# Fitting a nanobody to the charged and aromatic surface of DWA2

This site on the Arabidopsis thaliana WD repeat-containing protein DWA2 mixes aromatic rings with acidic and basic side chains. A binder has to cover the rings while leaving nearby charges either solvated or paired.

Target sequence: MQGGSSGIGYGLKYQARCISDVKADRDHTSFLTGTLSLKEENEVHLLRLSSGGSELLCEGLFSHPNEIWDLASSPFDQRIFSTVFSTGDSYGAAIWQIPEPYGQSNSSTLECVASLDAHVGKINCVLWCPSGNSDKLISMDEQNLVFWSLDSSKKSAEVLSKESAGMRHSLSGGAWNPHDVNSVAATSESSIQFWDLRTMKKNNSIERAHVRNVDYNLKREHILVSADDESGIHLWDLRKTKFPVQELPGHTHWTWAVRCNPEYEELILSVGTDSAVNLWFASASSEHKTSESPVEASRQRVNPLLNSYTDYEDSVYGLAWSSREPWIFASLSYDGRVVIESVKPFLPRR

Starting nanobody (VHH): QLQLVESGGGLVQAGGSLRLSCTASGRTYEMGWFRQGPGKEREFVASISGSGGTTYYADSVKGRFTISRDNAKNTLYLQMNSLKSEDTAVYYCAAEGWSYGLDSWGKGTRVTVSS

Here is the predicted structure of the unmutated complex.
Amino acid sequence: MQGGSSGIGYGLKYQARCISDVKADRDHTSFLTGTLSLKEENEVHLLRLSSGGSELLCEGLFSHPNEIWDLASSPFDQRIFSTVFSTGDSYGAAIWQIPEPYGQSNSSTLECVASLDAHVGKINCVLWCPSGNSDKLISMDEQNLVFWSLDSSKKSAEVLSKESAGMRHSLSGGAWNPHDVNSVAATSESSIQFWDLRTMKKNNSIERAHVRNVDYNLKREHILVSADDESGIHLWDLRKTKFPVQELPGHTHWTWAVRCNPEYEELILSVGTDSAVNLWFASASSEHKTSESPVEASRQRVNPLLNSYTDYEDSVYGLAWSSREPWIFASLSYDGRVVIESVKPFLPRR
Amino acid sequence: QLQLVESGGGLVQAGGSLRLSCTASGRTYEMGWFRQGPGKEREFVASISGSGGTTYYADSVKGRFTISRDNAKNTLYLQMNSLKSEDTAVYYCAAEGWSYGLDSWGKGTRVTVSS
Repeated sequence: MQGGSSGIGYGLKYQARCISDVKADRDHTSFLTGTLSLKEENEVHLLRLSSGGSELLCEGLFSHPNEIWDLASSPFDQRIFSTVFSTGDSYGAAIWQIPEPYGQSNSSTLECVASLDAHVGKINCVLWCPSGNSDKLISMDEQNLVFWSLDSSKKSAEVLSKESAGMRHSLSGGAWNPHDVNSVAATSESSIQFWDLRTMKKNNSIERAHVRNVDYNLKREHILVSADDESGIHLWDLRKTKFPVQELPGHTHWTWAVRCNPEYEELILSVGTDSAVNLWFASASSEHKTSESPVEASRQRVNPLLNSYTDYEDSVYGLAWSSREPWIFASLSYDGRVVIESVKPFLPRR
Repeated sequence: QLQLVESGGGLVQAGGSLRLSCTASGRTYEMGWFRQGPGKEREFVASISGSGGTTYYADSVKGRFTISRDNAKNTLYLQMNSLKSEDTAVYYCAAEGWSYGLDSWGKGTRVTVSS
């Protein structure tokens, strides 16, 4: 079977950097994506996979005033999402609402629910609480975390707490622990930091330079995956963080993002600036091997790469599994191409 | 911190050509050129992807300007042909470093186009 060339495509007219699964859409496999045009007014596209799975349909097309660098759909409301965007000299964030009726394509105006204005620095990401406290958000600038309570019916966001990570950390992103809603991982130039939201204090860290992205395993409550610029992809057991429990090769250029599959605990996707999407099988081996002996490690491990999707014209920055159909993923390359692929051929059948 | 240094600006006659360079002190992702003319707001000129595979241009410069990059040298270029008086501006290099966004900027290089 031909691999990546059989994917379902959708073209944005402008450059793009972000795509998000609309987890709260229980009726359809849907994605939100936005443009990063430096000369044109920007757009947010709501995309739906057709009933037969043969095409992506644009179910909403909305103007956005600024270049969109990150976008995240609310896990509790299919109409609510965040953007991180240019504000001229810096970057900010806001929460938006898709007008009713949802899923009927038009060029309706997005309603701004809240601006996340408690930052003095550039906002790098917005994280939605994954469960329990669905009205909770974290936003980060280079030095601070801000914990918010959102009331979309009153169109307001209230700061619950704010704390500094320290001048030397330069926060860039993170992930909210789905197994402990009080725990957030934040990435920085020098480390992965673990924050307790009840105290707003760091209670652990992994010292590793230039970690770009992290994601928690939804089935293995102590496993975190990280991507960095130098050593590819690492799996960490958060109970013993001195050494990673597994290393994956990553990409031939920067590994930009990693995503754990929400249902199949061994499946990991990564995307990179080498214009590839890589599908990995991360073994559940209980044996831990150090990275101090690369030759011994490589000789003892089978290459965990299940497939590489390479039919892209430029760097792949966007990556999202479908929570509704966990064998489906969306990718987004900088030239604005969204591609839907199925990993069903690689699923365990027994 | 990422540092960007532009060069290649100067005085040129209308219809002439000029090549701008911007050298980065470290690795970059997306890069672009912006300009600010007398009494005008800063405006987009051209951008190029981290790999160099995708380029975008403002309508006012399409067909006349070419953006390119040499990632081995951490250098961005702007080849400007068929220059017009409207192209007179300070030209700024911008780059995405470690964090999101084009948040690293050079100090600019002046281009003056005379008749």

Numbering is sequential along each chain, with no antibody scheme. All structures and binding outcomes here are computed, and none is measured. Each round makes replacements in the parent sequence, the best design so far.

## Around the target's Asp314, Arg212 and Trp69

Round 1 makes G50P, T54S and E96Y. Benchmarked against the parent sequence, the variant ranks far lower for predicted binding. In the parent, binder Gly50 has no steady contact, Thr54 hydrogen-bonds to target Asp314, and Glu96 pairs with target Arg17 while resting against Trp69. The variant cannot be placed reliably, so the lost salt bridge is only a possible cause.

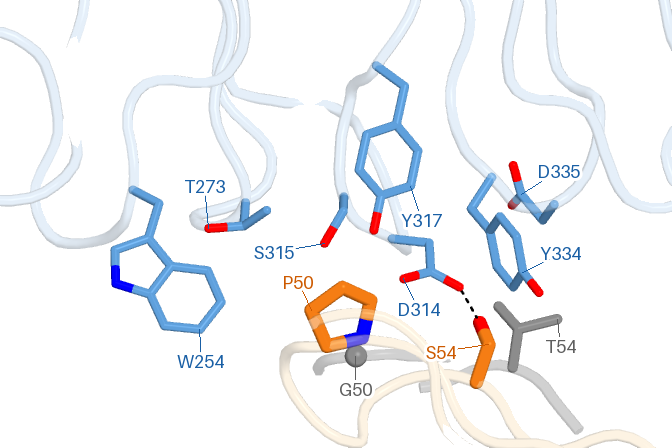
T54S and G50P near target Trp254, Thr273 and Asp314, with old side chains gray, new ones orange and target residues blue. Throughout, dashed lines are the polar contacts of just the one model drawn; a bond that most other predictions lack is treated as absent in the text.

Round 2 tries R27Y and W98H. Versus the parent sequence, this is predicted to be a much weaker binder. Binder Arg27 originally lies against target Trp254, while Trp98 spreads over target Ser172, Glu189 and His210 through Arg212. No dependable complex emerges. Histidine may be too small for that patch, although R27Y could also contribute.

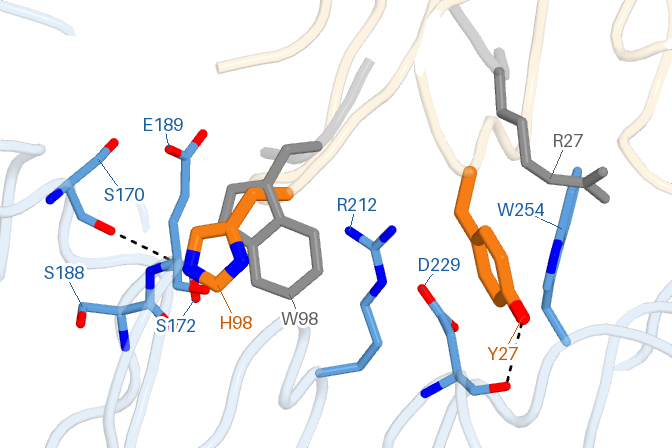
W98H and R27Y with target Ser172, Glu189, Arg212 and Trp254.

Round 3 combines E30D, G50P and T54S, and the modelled nanobody binds more loosely. Binder Asp30 retains the salt bridge to target Arg17, and Pro50 meets target Trp254, Thr273 and Tyr317. Elsewhere, binder Phe44 and Leu102 leave target Leu38, and Leu102 also leaves Trp69. The shorter acid may keep its partner by shifting the whole binder.

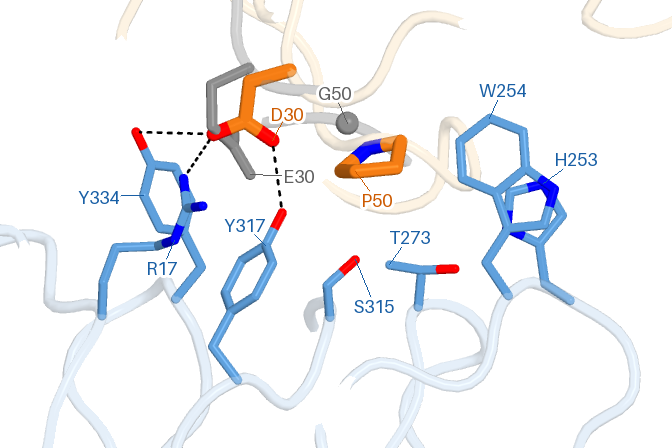
E30D and G50P beside target Arg17, Trp254 and Tyr317.

Round 4 brings T54S and Y100F. Owing to the pair, the predicted complex strengthens, and both carry forward. Binder Phe100 gives up tyrosine's contact with target Asp70 but adds packing against Trp69, Val84, Tyr91 and Lys122, plausibly suiting a less polar ring. Binder Ser54 still hydrogen-bonds to target Asp314. Neither replacement can be credited alone.

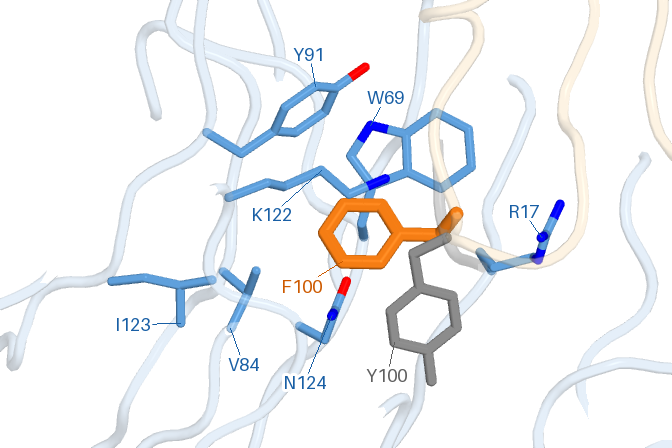
Y100F among target Trp69, Val84, Tyr91 and Lys122.

Round 5 makes G50P, F100Y and L102F. With these in place, predicted binding rises, and the variant becomes the parent sequence. Where binder Gly50 only grazes target Tyr317, Pro50 sits against Trp254 and Thr273 and may stiffen its own loop. Binder Tyr100 loses some of phenylalanine's packing, and position 102 trades target Leu38 for a brush with Tyr334. Proline is a plausible contributor, though it also appears in earlier losing combinations.

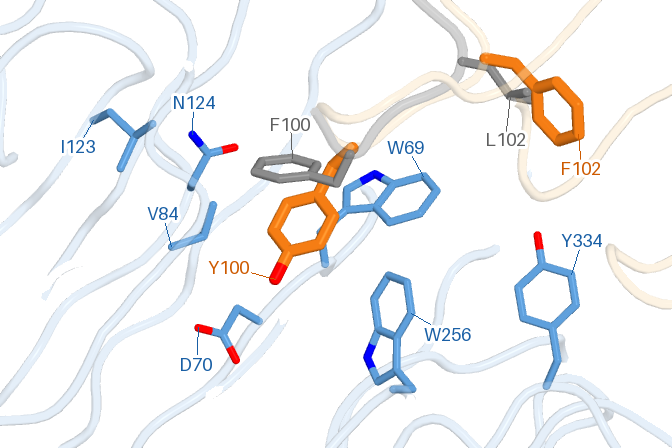
F100Y and L102F with target Trp69, Asn124 and Tyr334.

Round 6 pairs E96S with W98H. Against the parent sequence, computed binding ranks far lower. The replacements remove the binder's charged partner for target Arg17 and the large ring spanning target Ser170, Glu189 and Arg212, and no trustworthy pose results. Both positions also change in earlier steep losses, so either may matter.

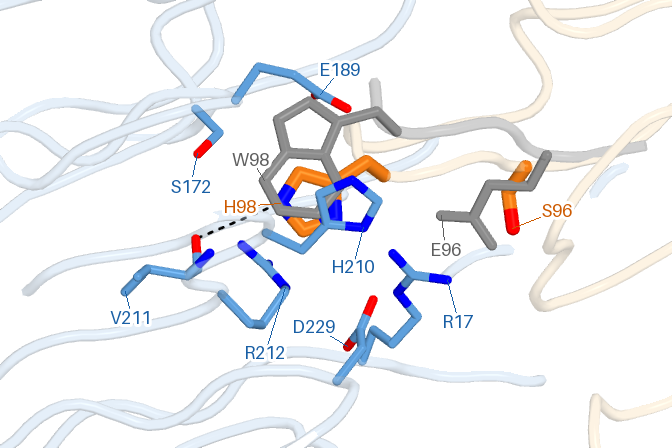
W98H and E96S with target Arg17, Glu189, His210 and Arg212.

## The interface edge and its polar contacts

Round 7 introduces T28S, F102L and S104Y. Versus the parent sequence, the variant is expected to be the stronger binder, and all three are kept. Binder residue 28 skims target Trp254 before and after, Leu102 drops phenylalanine's faint contact, and residue 104 has no steady partner either way. Binder Ser99 gains a hydrogen bond to target Asn124 as Tyr100 withdraws from it. These contacts do not clearly explain the gain.

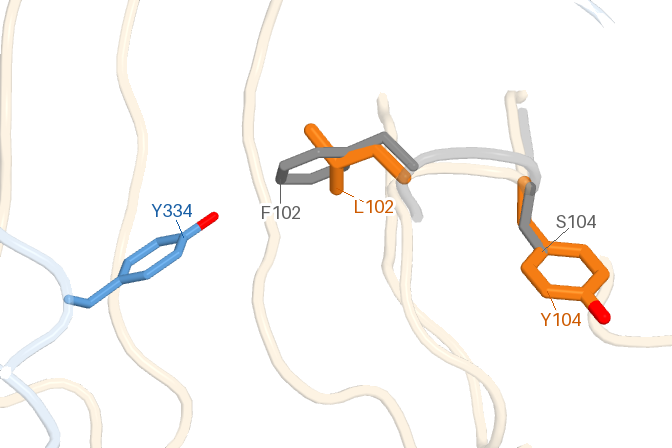
F102L and S104Y, shown with target Tyr334.

Round 8 tests S28T, S49N and S99N, and in the prediction this nanobody probably binds more loosely. Binder Asn49 turns glancing contacts with target Asp314 and Ser315 into hydrogen bonds, and Asn99 adds a bond to target Ser170. However, binder Tyr29 stops packing against target Arg212. New polar bonds may not repay the cost of stripping water from the amides.

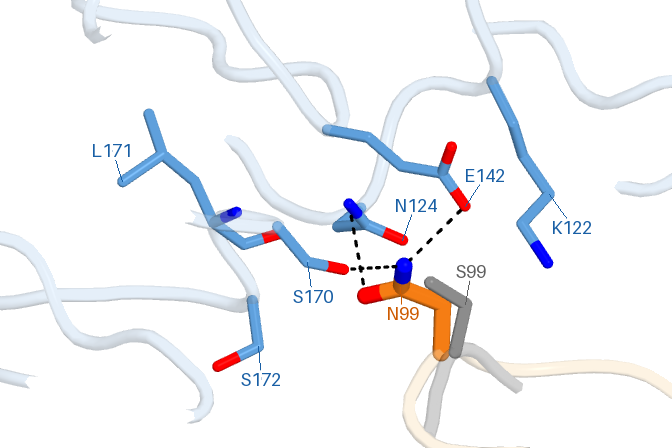
S99N beside target Asn124, Glu142 and Ser170.

Round 9 makes S28T and G32A. Owing to these replacements, the modelled complex weakens sharply. Binder residue 28 still only grazes target Trp254, and residue 32 has no steady target contact. Binder Arg27 loses its packing with target Asp229, and Ser99 its bond to target Asn124. The added methyl groups may disturb the nanobody's own shape.

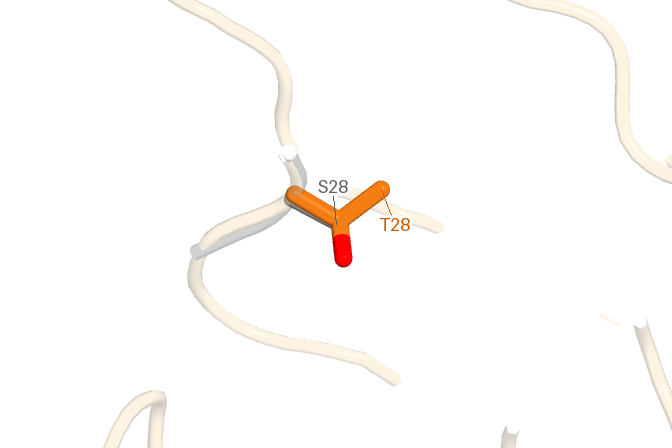
S28T, with no target residue close enough to draw.

Round 10 combines S28T, S49N and L102F. With them in place, predicted binding falls. Binder Asn49 bonds to target Ser315 and the Thr273 backbone, while Phe102 merely brushes target Tyr334. Binder Tyr29 loses both its hydrogen bond and its packing with target Arg212, which may outweigh the additions. The round 7 design remains the parent sequence.

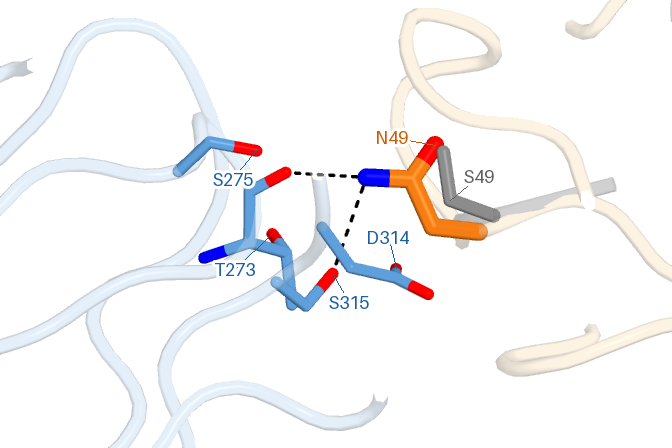
S49N near target Thr273, Asp314 and Ser315.

## The patch around the target's Thr273, Ser315 and Tyr334

Round 11 makes S47R alone. Benchmarked against the parent sequence, it ranks about equally for predicted binding and is not kept. Binder Ser47 has no steady partner, whereas arginine reaches target Asp314 for a salt bridge and lies against Tyr334. Binder Tyr56 loses its hold on Asp314, so one interaction may simply substitute for another.

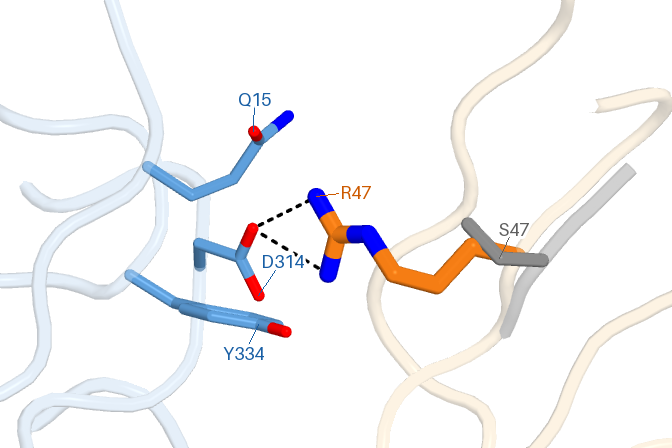
S47R with target Gln15, Asp314 and Tyr334.

Round 12 joins S47R with S49N. Versus the parent sequence, this is the stronger predicted binder, and both carry forward. Binder Arg47 pairs with target Asp314 and rests against Gln15 and Tyr334, while Asn49 bonds to target Ser315 and the Thr273 backbone. Comparison with round 11 indicates that asparagine helps when arginine is present. Its earlier appearances include other replacements, so whether it needs arginine is unresolved.

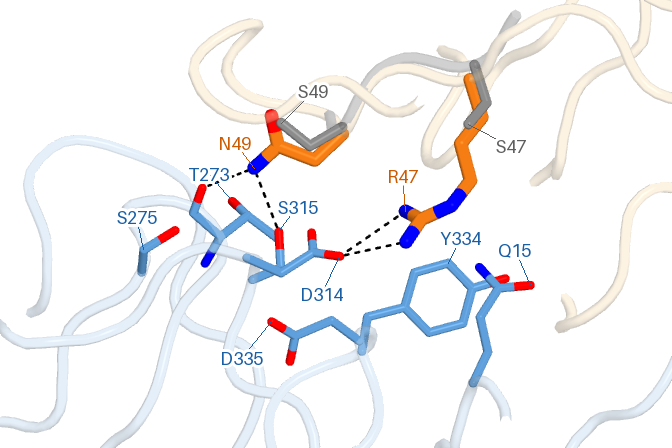
S49N and S47R with target Thr273, Asp314, Ser315 and Tyr334.

Round 13 tries E30V, and the nanobody is predicted to bind more loosely. Binder Glu30 sits near the like charge of target Asp314, but also hydrogen-bonds to Tyr317 and packs against Tyr334. Valine only skims target Arg17, Tyr317 and Tyr334, and binder Tyr29 loses target Trp256. Glutamate's reach and bonding apparently outweigh the repulsion.

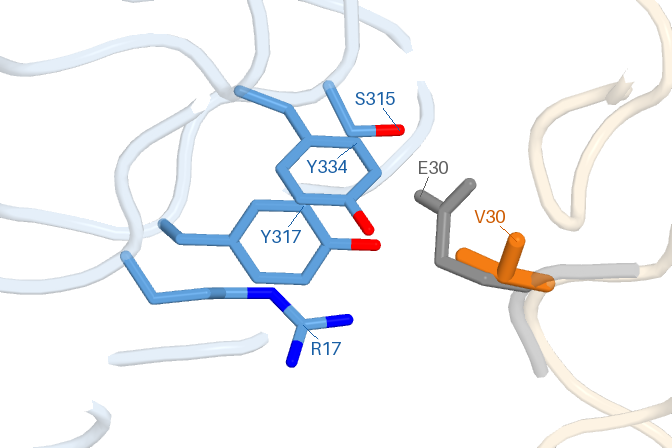
E30V beside target Arg17, Tyr317 and Tyr334.

Round 14 makes S28T, R47S and S51T. Owing to this set, the computed complex weakens. Binder Ser47 cannot keep the salt bridge to target Asp314. Binder Thr51 stays against target His253 but loses serine's bond to the Thr273 backbone, and binder Asn49 switches from Thr273 and Ser315 to Asp314. This suggests that these binder side chains act as a network.

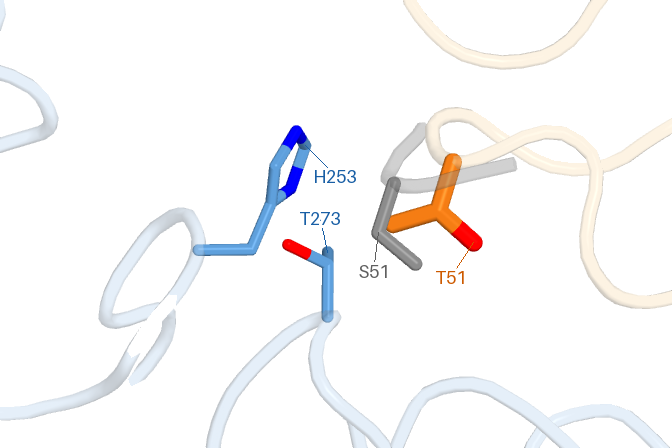
S51T beside target His253 and Thr273.

Round 15 tests S28T, R47S and S54N. With these in place, expected binding falls. Binder Asn54 retains serine's contacts with target Glu313 and Asp314 and adds a hydrogen bond to Ser275. That seemingly cannot offset the loss of binder Arg47's contacts and of Asn49's bond to target Thr273.

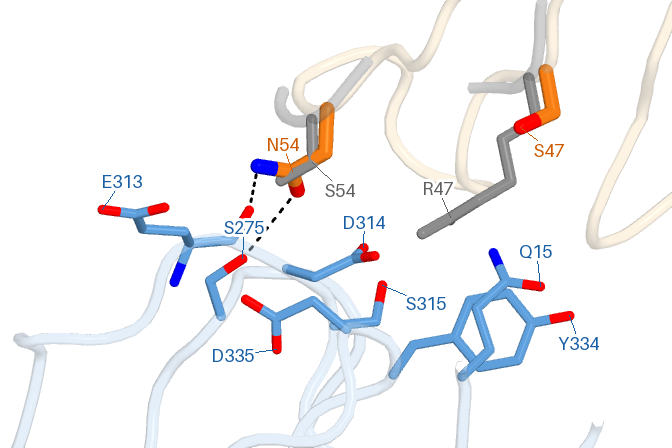
S54N and R47S with target Ser275, Glu313 and Asp314.

Round 16 combines S28T, R47S and A95T. Compared with the parent sequence, it ranks far lower for modelled binding. Binder position 47 again loses its partners, and Asn49 releases target Thr273. Binder residue 95 has no steady target contact in either form, so the contacts leave the size of the drop unexplained.

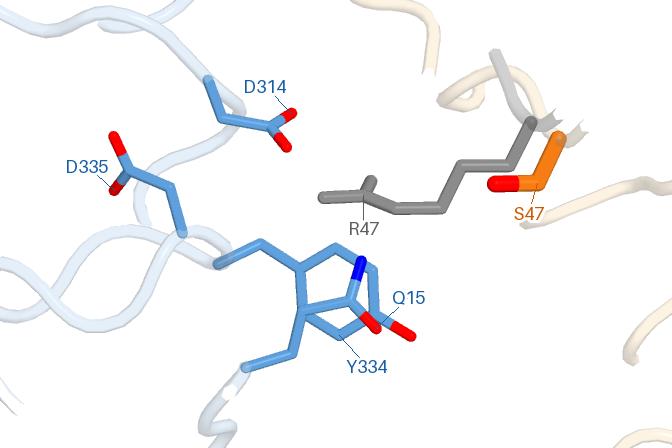
R47S near target Gln15, Asp314 and Tyr334.

Round 17 makes S28T, R47S and G52S. Versus the parent sequence, this is predicted to be a much weaker binder. Binder Ser52 gains a hydrogen bond to target Asp314, but Arg47's contacts vanish, Arg27 leaves target Trp254, and Glu30 loses its bond to target Tyr317. Glycine may allow a loop shape that serine disfavors, though this replacement is never isolated.

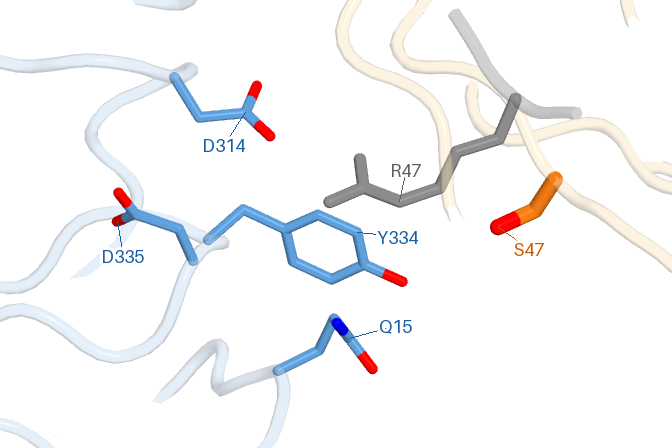
R47S with target Gln15, Asp314, Tyr334 and Asp335.

## The whole interface

The best design is that of round 12, carrying T28S, S47R, S49N, G50P, T54S and S104Y. It ranks far above the start for predicted binding, and its interface is modelled with confidence.

Final sequence: QLQLVESGGGLVQAGGSLRLSCTASGRSYEMGWFRQGPGKEREFVARINPSGGSTYYADSVKGRFTISRDNAKNTLYLQMNSLKSEDTAVYYCAAEGWSYGLDYWGKGTRVTVSS

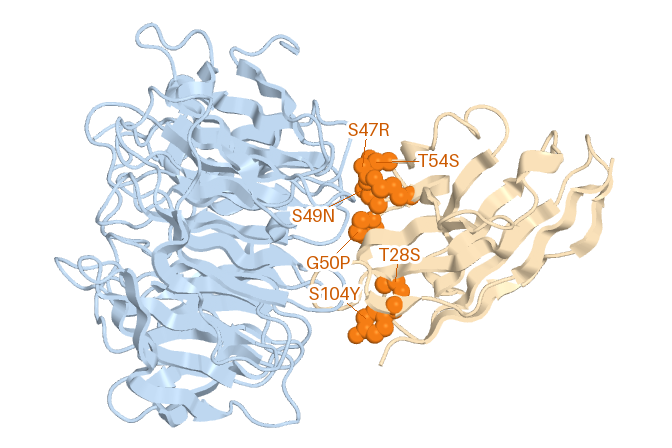
The final complex, with the target pale blue, the binder pale orange and side chains that differ from the start as orange spheres.

The predictions favor large aromatic side chains in the binder's third loop: Trp98 across target Ser170, Glu189 and Arg212, and tyrosine or phenylalanine at 100 against target Trp69 and Tyr91. Binder Tyr29 and Pro50 cover target Trp254. Complementary charges surround these contacts, with binder Arg27 meeting target Asp229 and Glu230, Glu96 meeting target Arg17, and Asp103 meeting target Lys122.

Around target Thr273 and Asp314, the favored arrangement is binder Arg47 together with Asn49, small serines at 51 and 54, and a full-length glutamate at 30 reaching target Tyr317.

The predictions disfavor valine at binder position 30. They also disfavor combinations that shrink Trp98, remove the charge at 47 or 96, or enlarge Gly32, Gly52 or Ala95. Every return to Thr28 ranks lower or probably lower, though always alongside other replacements. An added hydrogen bond or salt bridge is best judged together with the contacts it displaces.